# Designing an antibody Fv against a YggL family protein from Limnobacter

Target sequence: MYAPNKQRSRRLRKKLHIGEFQEMGFEFEAELEAPTELKVQESLVDAFLSEVVEPRSLTFGGWITGGFIASYGPGFVSEKDREAINEWLVRRPELKNIHVGSLVDAWYPPSRD

Starting heavy and light chains, each numbered sequentially: VH: EVQLQQSGAELVKPGASVKLSCTASGFDFSDSTMHWVKQRPEKGLEWIGRIIVEHSYTKYDPKFQDKATITADTSSNTAYLQLSSLTSEDTAVYYCAGQYGPLLLYWGQGTTLTVSS VL: DIQMTQSPASLSASVGETVTITCRASGNVGVFVAWYQQKQGKSPQLLVYNVPFLVDGVPSRFSGSGSGTQYSLKINSLQPEDFGSYYCQHHLFGLYTFGGGTKLEIK

Predicted structure:
Amino acid sequence: MYAPNKQRSRRLRKKLHIGEFQEMGFEFEAELEAPTELKVQESLVDAFLSEVVEPRSLTFGGWITGGFIASYGPGFVSEKDREAINEWLVRRPELKNIHVGSLVDAWYPPSRD
Amino acid sequence: EVQLQQSGAELVKPGASVKLSCTASGFDFSDSTMHWVKQRPEKGLEWIGRIIVEHSYTKYDPKFQDKATITADTSSNTAYLQLSSLTSEDTAVYYCAGQYGPLLLYWGQGTTLTVSS
Amino acid sequence: DIQMTQSPASLSASVGETVTITCRASGNVGVFVAWYQQKQGKSPQLLVYNVPFLVDGVPSRFSGSGSGTQYSLKINSLQPEDFGSYYCQHHLFGLYTFGGGTKLEIK
């Protein structure tokens, strides 16, 4: 029916971001509680980075109102990381309606919507 | 100064594929989020999707999920939009835009794509 | 999918007049509404973000307002350089959606 999976070299797996080189992460979304100037949002991003993202060896792309979190350096993103991000976001009086997504492959996400 | 320089106009036949480019300067491309927007005169602006460059993480409007593929190459500071199975409905101007905060603040000059039999 | 219904599709006004362009969302988009201006043959430019805030350098004769599902862009004392197309836009849940646009012609 289907051909067996081919064994790929380590170099090819690294170039394609598969196997042990897979990059996993999760998205989040948040709403601003009130109209908020960009400078205030920038300060909130700085706090987000310094208080939860960087201490957990994570990286963040996007904005405080929505983005993608992945591992910085060796290691994998864990459920505890998702919980920490969620807890930090929900405690912010500046934010509401927090949604933290499931772990996904950053390079080869499943088809959706 | 932030600049987004897009590739030149394209004239292609129905059924083909095309890959449009957008080269960024004046900011850290690898830490950026890049967007693509379609404009036909009678349809206004339509958001296609975006890529969070550092993680190559994409999201698309459902209308474009099977039409468009967004990629980025950090070595050349270039984002790409590939469009497949072209039809006359794909004839449009295509813009790249750079995200600042949650906003589409920086725009390229647009690339005209004409799909003609 | 939250759609943005923009009205009017076109309008004409004289220099010095005040005009209002409206945008209705099919669901609550909160403060995540922005307004763009596009002059003939040019790329869009962001004018207003997160409802009332002006981008630096945008004249104070522009103002945004609204909440929930109803949003407006008001342009006081129209100037010749204000003609062009205007688009509302939301970005809720990581999806960006534009309104259908309003073409503003100056008499």

Every structure here is generated by a model, and every effect on binding is predicted from those structures rather than measured.

## The heavy-chain loops and light CDR3

What happens if we change heavy tyrosine 57 to leucine in CDR2 and heavy glycine 101 to asparagine in CDR3? Predicted binding is far weaker, so the starting sequence remains the working design.

Heavy Tyr57 rests against target Glu27 and Phe68 and hydrogen-bonds to the glutamate, while heavy Gly101 grazes target Leu38 and Trp63. The variant cannot be placed reliably on the target. Leucine has no hydroxyl for the hydrogen bond, and asparagine may crowd the loop, but this round cannot separate their effects.

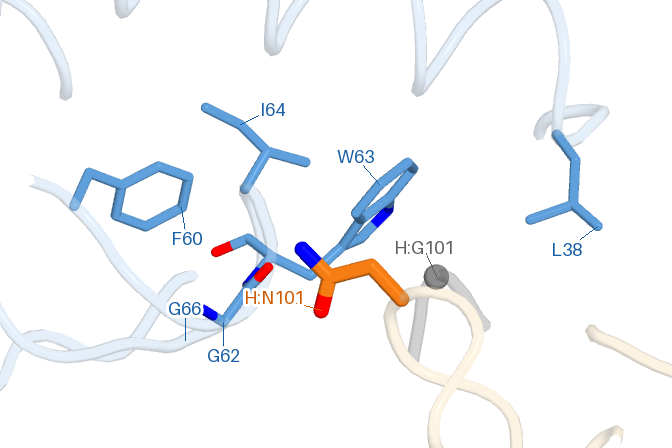
Heavy glycine 101 to asparagine is overlaid on the earlier pose near target Leu38 and Trp63, with the old side chain gray, the new one orange and target residues blue. Each close-up shows one of several predicted models, with close polar atoms joined by dashes; a bond that most other predictions lack is treated as absent in the text.

How does the design respond to changing light glycine 94 to glutamine in CDR3? Its predicted binding weakens, and the substitution is dropped.

The glycine's backbone hydrogen-bonds to target Glu29. Glutamine instead bonds to the backbone of target Phe28 and Gly67 and lies against Glu29 and Gly66, while light Phe93 also reaches target Glu29. These added contacts do not explain the decline, although the loop may favor a shape that glycine adopts more easily.

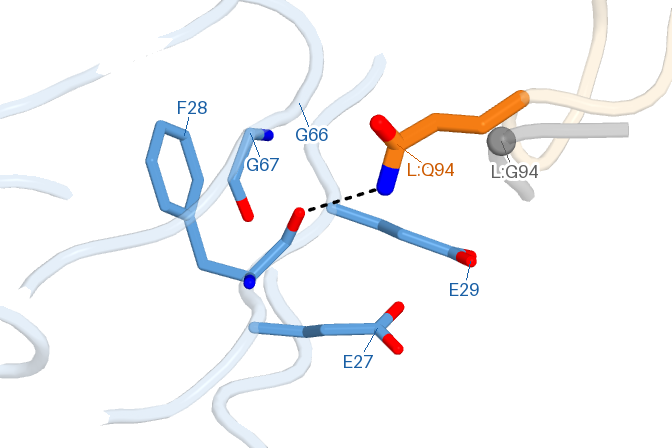
Light glycine 94 to glutamine is shown with target Phe28, Glu29, Gly66 and Gly67.

What about heavy histidine 55 to asparagine, one polar CDR2 residue for another? Binding is predicted to be much weaker, and the histidine stays.

Heavy His55 hydrogen-bonds to target Thr59 and sits against Phe68 and Ala70, all in strands. With asparagine, no convincing bound arrangement emerges. Since asparagine can still form hydrogen bonds, the missing ring surface is a plausible cause.

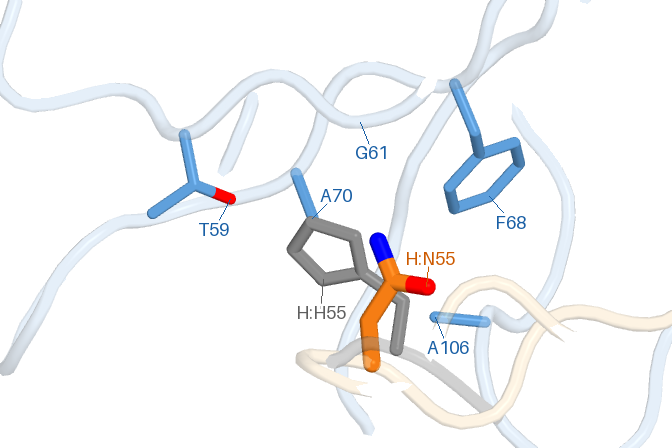
Heavy histidine 55 to asparagine appears beside target Thr59, Phe68 and Ala70.

In CDR3, what follows from changing heavy proline 102 to glycine? The result is far weaker predicted binding, so the working design keeps proline.

The proline ring leans on target Trp63, whereas the variant's position on the target is uncertain. Glycine removes that nonpolar surface and frees a backbone that proline holds stiff, and either change could matter.

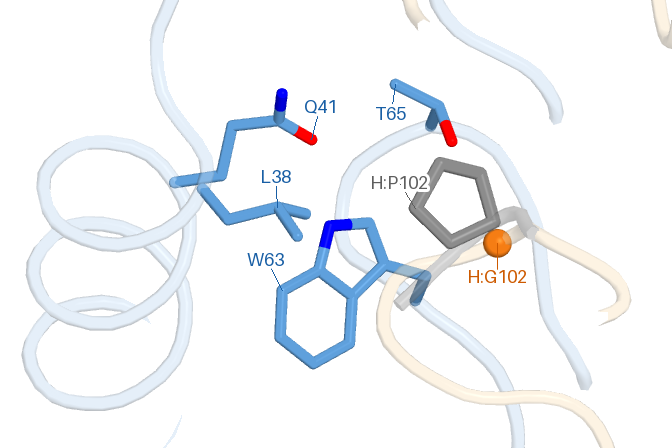
Heavy proline 102 to glycine is laid onto the earlier pose, with target Leu38, Gln41, Trp63 and Thr65.

## The target's loop and helix from Ala30 to Leu38

What is the effect of changing light phenylalanine 32 to isoleucine in CDR1? Predicted binding is stronger, and this variant becomes the working design.

The phenylalanine contacts target Glu31, Leu32 and Thr65, while the smaller isoleucine only brushes the last two. Light Phe93 gains a contact with target Glu29, though it also does so in the unfavorable light Gln94 variant. The contacts offer no clear explanation, but a bulky ring may fit awkwardly against these target loops.

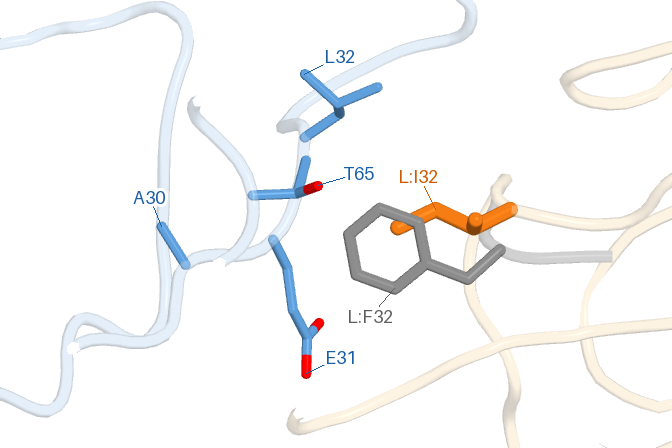
Light phenylalanine 32 to isoleucine is shown with target Ala30, Glu31, Leu32 and Thr65.

Moving to the framework, how does light tyrosine 49 to arginine fare? It makes predicted binding much weaker and is set aside.

Light Tyr49 lies against target Glu37 and Leu38 and hydrogen-bonds to the Leu38 backbone. Arginine could in principle pair with the glutamate, yet the variant yields no dependable complex. A flexible, charged chain is probably a poor replacement for a flat ring with a precisely placed hydroxyl.

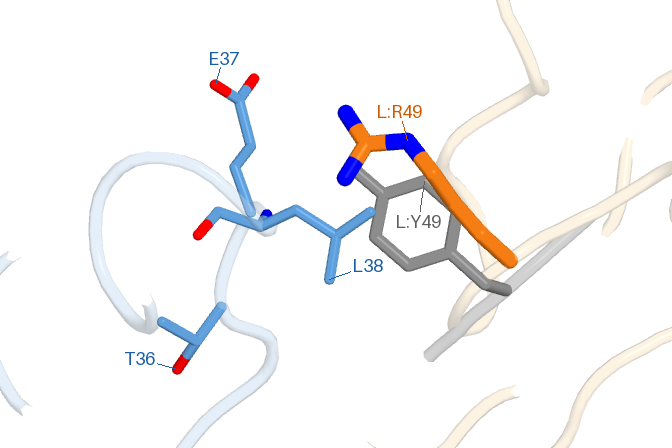
Light tyrosine 49 to arginine is overlaid on the earlier pose beside target Thr36, Glu37 and Leu38.

What if we change heavy glycine 101 to tyrosine? Predicted binding weakens sharply, leaving the working design as it is.

Glycine makes only glancing contact with target Trp63, so a ring might seem a way to add packing. However, the tyrosine variant has no well-defined placement. There may be too little room for it, or heavy CDR3 may depend on glycine's backbone freedom.

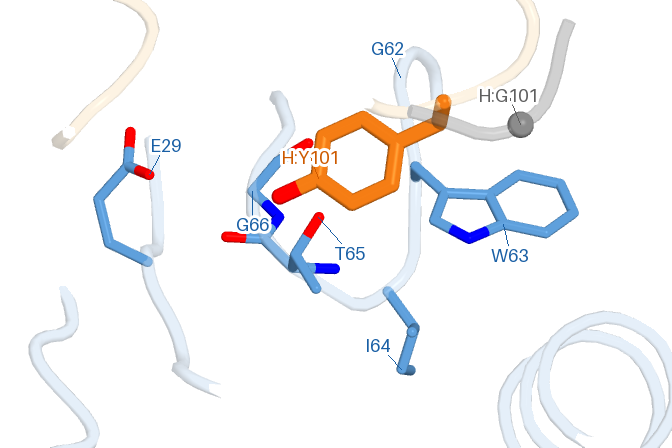
Heavy glycine 101 to tyrosine is laid onto the earlier pose near target Glu29, Trp63 and Thr65.

What comes of pairing heavy tyrosine 100 to glycine with light tyrosine 49 to phenylalanine? Together they give far weaker predicted binding, and neither is kept.

Both tyrosines touch target Leu38. Heavy Tyr100, in CDR3, also hydrogen-bonds to target Glu42, and light Tyr49 to the Leu38 backbone. The substitutions remove a whole side chain and a hydroxyl, and the modelled complex becomes unreliable. A loosened hold around target Leu38 is a reasonable inference, but we cannot assign it to either substitution alone.

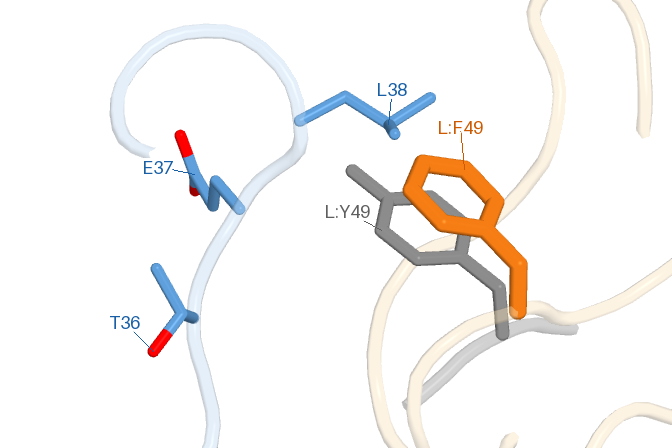
Light tyrosine 49 to phenylalanine is superimposed on the earlier pose with target Thr36, Glu37 and Leu38.

## Heavy CDR2 and CDR3

How does heavy histidine 55 to phenylalanine turn out? Binding is predicted to be stronger, and the substitution joins light Ile32 in the working design.

Phenylalanine gives up the hydrogen bond to target Thr59 but nestles against Thr59 and Phe60 as well as Phe68 and Ala70. Heavy Glu54 now hydrogen-bonds to target Thr59, while heavy Ile52 loses contact with target Gly67. Read alongside the asparagine round, this suggests that the largely nonpolar patch values a ring at heavy position 55 more than a polar group.

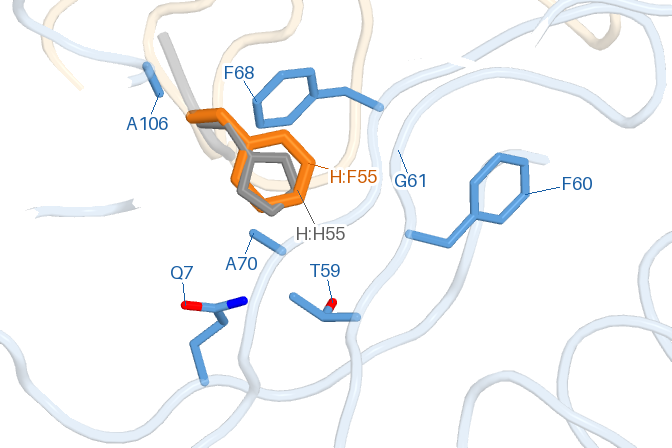
Heavy histidine 55 to phenylalanine is shown among target Thr59, Phe60, Phe68 and Ala70.

What does a charge do in CDR3, when we change heavy glycine 101 to aspartate? Predicted binding is far weaker, so glycine remains.

The glycine still only skims target Trp63, and the variant cannot be positioned with confidence. An aromatic and an acidic side chain have now each fared poorly alone, as has asparagine in a pair. That pattern points more toward limited space or backbone geometry than toward charge.

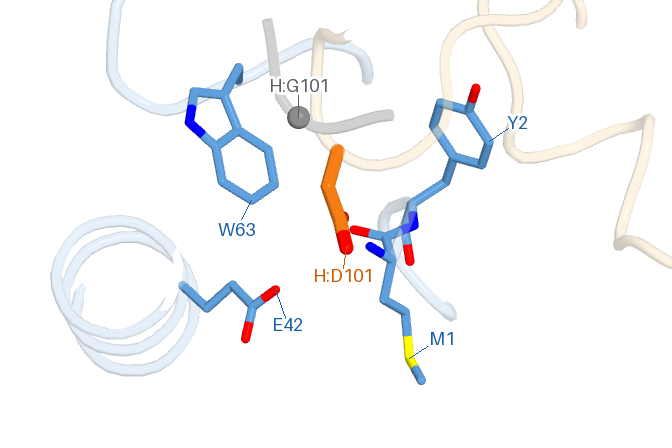
Heavy glycine 101 to aspartate is overlaid on the earlier pose with target Met1, Tyr2, Glu42 and Trp63.

And heavy glutamine 99 to phenylalanine, near the base of the same loop? This round gives much weaker predicted binding and is not carried forward.

Heavy Gln99 has no consistent contact with the target, and the variant gives no trustworthy complex to inspect, so contacts cannot explain the loss. The glutamine may help shape heavy CDR3 in a way that a large nonpolar ring disrupts.

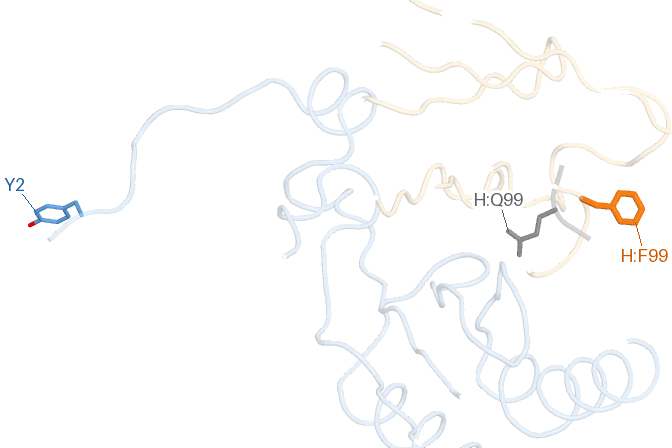
Heavy glutamine 99 to phenylalanine is shown with target Tyr2.

## The CDR1 loops and their neighbors

What happens when light isoleucine 32 to tyrosine is combined with light leucine 92 to phenylalanine in CDR3? The pair weakens predicted binding, and both substitutions are discarded.

Where isoleucine just grazes target Thr65, tyrosine contacts Glu31, Leu32 and Thr65 and hydrogen-bonds to the backbone of target Ala30 and Leu32. Light position 92 touches target Glu31 with either side chain. Elsewhere, light Asn50 loses a hydrogen bond to the backbone of target Thr36, and light Phe93 parts from target His99. Fitting two larger residues may disturb their neighbors, though the share of each is unknown.

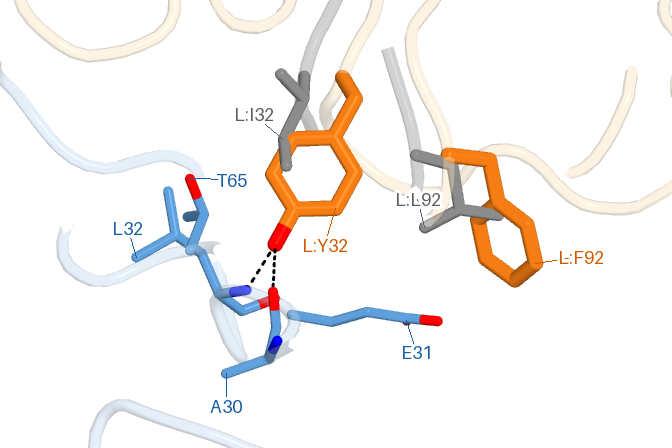
Light isoleucine 32 to tyrosine and light leucine 92 to phenylalanine appear with target Ala30, Glu31, Leu32 and Thr65.

How about heavy tyrosine 57 to aspartate? Predicted binding comes out weaker, and the working design retains tyrosine.

Aspartate still touches target Phe68, but it replaces the hydrogen bond and packing at target Glu27 with a nearby negative charge. Repulsion probably contributes. The surroundings shift too: heavy Glu54 loses its bond to target Thr59 and heavy Ser56 leaves target Trp107, while heavy Ile52 regains target Gly67 and the light Gly94 backbone bonds to target Glu29.

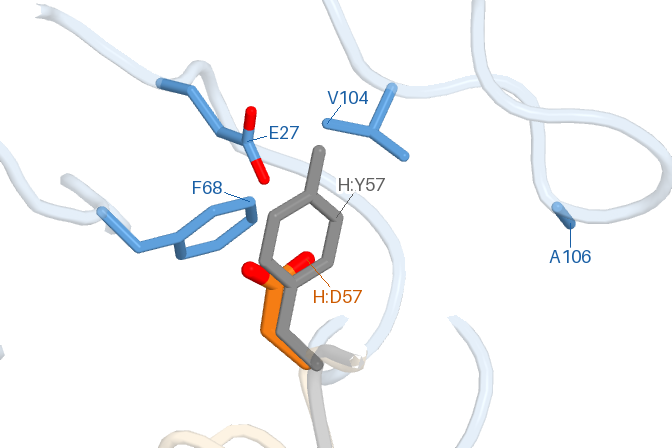
Heavy tyrosine 57 to aspartate is shown with target Glu27, Phe68, Val104 and Ala106.

What results from changing light valine 31 to methionine, which keeps this CDR1 position nonpolar? Predicted binding becomes far weaker, so valine stays.

Valine fits against target Leu32, Ala34 and Pro35. Methionine keeps only Pro35, and light Phe93 loses its contact with target His99. This target loop seems to suit a short, branched side chain better than a long, flexible one.

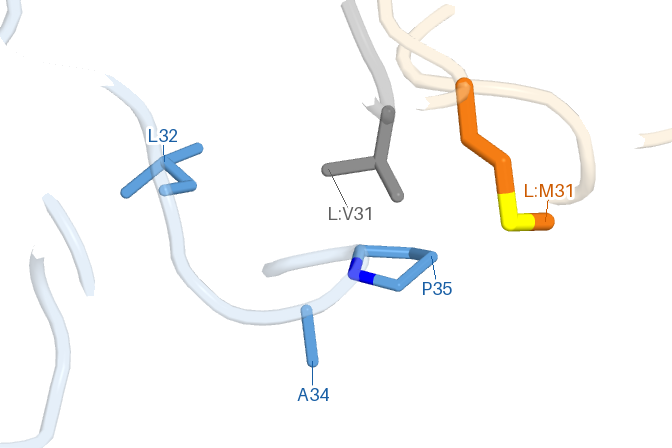
Light valine 31 to methionine appears beside target Leu32, Ala34 and Pro35.

What if heavy serine 56 to glycine, in CDR2, comes together with light isoleucine 32 to glutamine? Predicted binding is far stronger, and both enter the working design.

Heavy position 56 gives up its contact with target Trp107 and gains no steady replacement. Light position 32 trades a faint touch on target Thr65 for packing against Glu31 and a hydrogen bond to the backbone of target Leu32. Heavy Ile52, light Pro52 and light Phe93 also pick up target Gly67, Pro35 and Asn97, respectively. Glutamine may reach the target backbone without a ring's bulk, and glycine may let heavy CDR2 settle, but neither is tested alone.

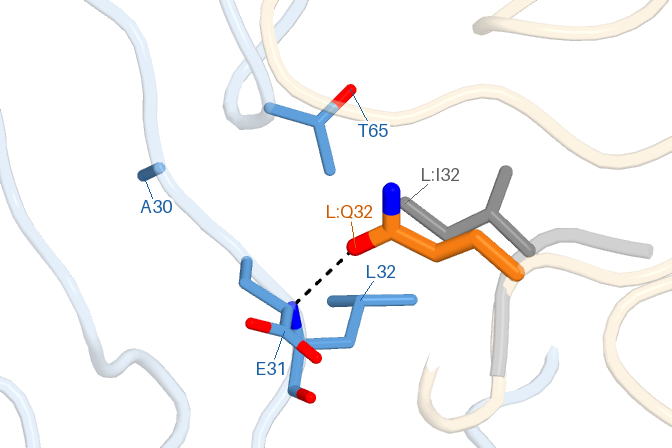
Light isoleucine 32 to glutamine is shown with target Ala30, Glu31, Leu32 and Thr65.

How does heavy aspartate 31 to glutamate, in CDR1, affect the design? Predicted binding is essentially unchanged, and aspartate is retained.

Neither side chain makes lasting contact with the target, and both carry the same charge, which fits the neutral result. Heavy Tyr57 loses a contact with target Pro109 at no evident cost.

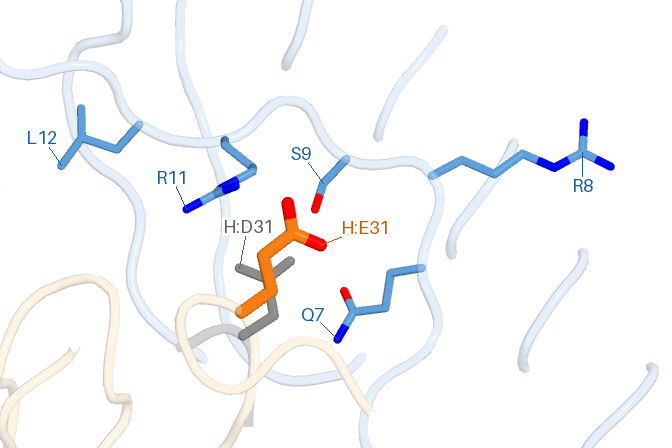
Heavy aspartate 31 to glutamate is shown with target Gln7, Arg8, Ser9, Arg11 and Leu12.

## The whole interface

The best design overall carries heavy histidine 55 to phenylalanine, heavy serine 56 to glycine and light phenylalanine 32 to glutamine. Its predicted binding is far stronger than that of the starting design, and its interface is modelled with confidence.

Its sequence is: VH: EVQLQQSGAELVKPGASVKLSCTASGFDFSDSTMHWVKQRPEKGLEWIGRIIVEFGYTKYDPKFQDKATITADTSSNTAYLQLSSLTSEDTAVYYCAGQYGPLLLYWGQGTTLTVSS VL: DIQMTQSPASLSASVGETVTITCRASGNVGVQVAWYQQKQGKSPQLLVYNVPFLVDGVPSRFSGSGSGTQYSLKINSLQPEDFGSYYCQHHLFGLYTFGGGTKLEIK

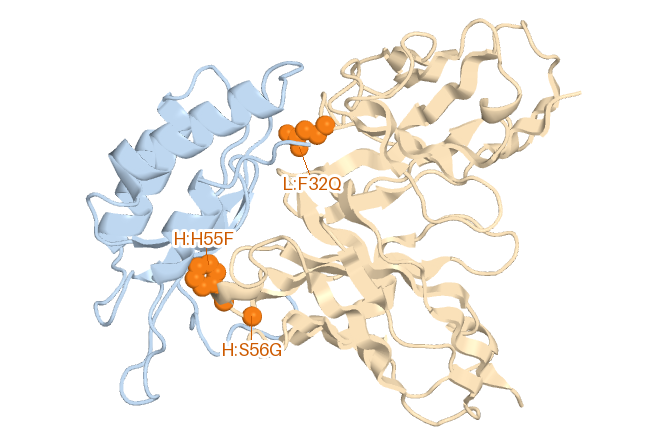
The final complex shows the target in pale blue and the binder in pale orange, with side chains that differ from the start as orange spheres.

So what does this target want from a binder? Along its strands, the predictions favor aromatic rings around target Phe68: a nonpolar one at heavy position 55, and a tyrosine at heavy position 57 that also hydrogen-bonds to target Glu27. Heavy Lys59, which is never varied, forms salt bridges with target Glu27 and Glu29. Around target Leu38 and Trp63, the predictions favor keeping light Tyr49, heavy Gly101 and heavy Pro102, and probably heavy Tyr100, which is changed only in a pair. Beside the target's Ala30 to Pro35 loop, they favor a compact valine at light position 31 and a nonaromatic residue at light position 32, with the best result coming from glutamine together with heavy Gly56.

The predictions argue against adding a side chain at heavy position 101, placing a negative charge beside target Glu27, or removing the ring at heavy position 55 or light position 49. They also favor leaving heavy Gln99 and light Gly94 alone: a residue with little direct contact can still matter, and extra contacts do not guarantee stronger predicted binding.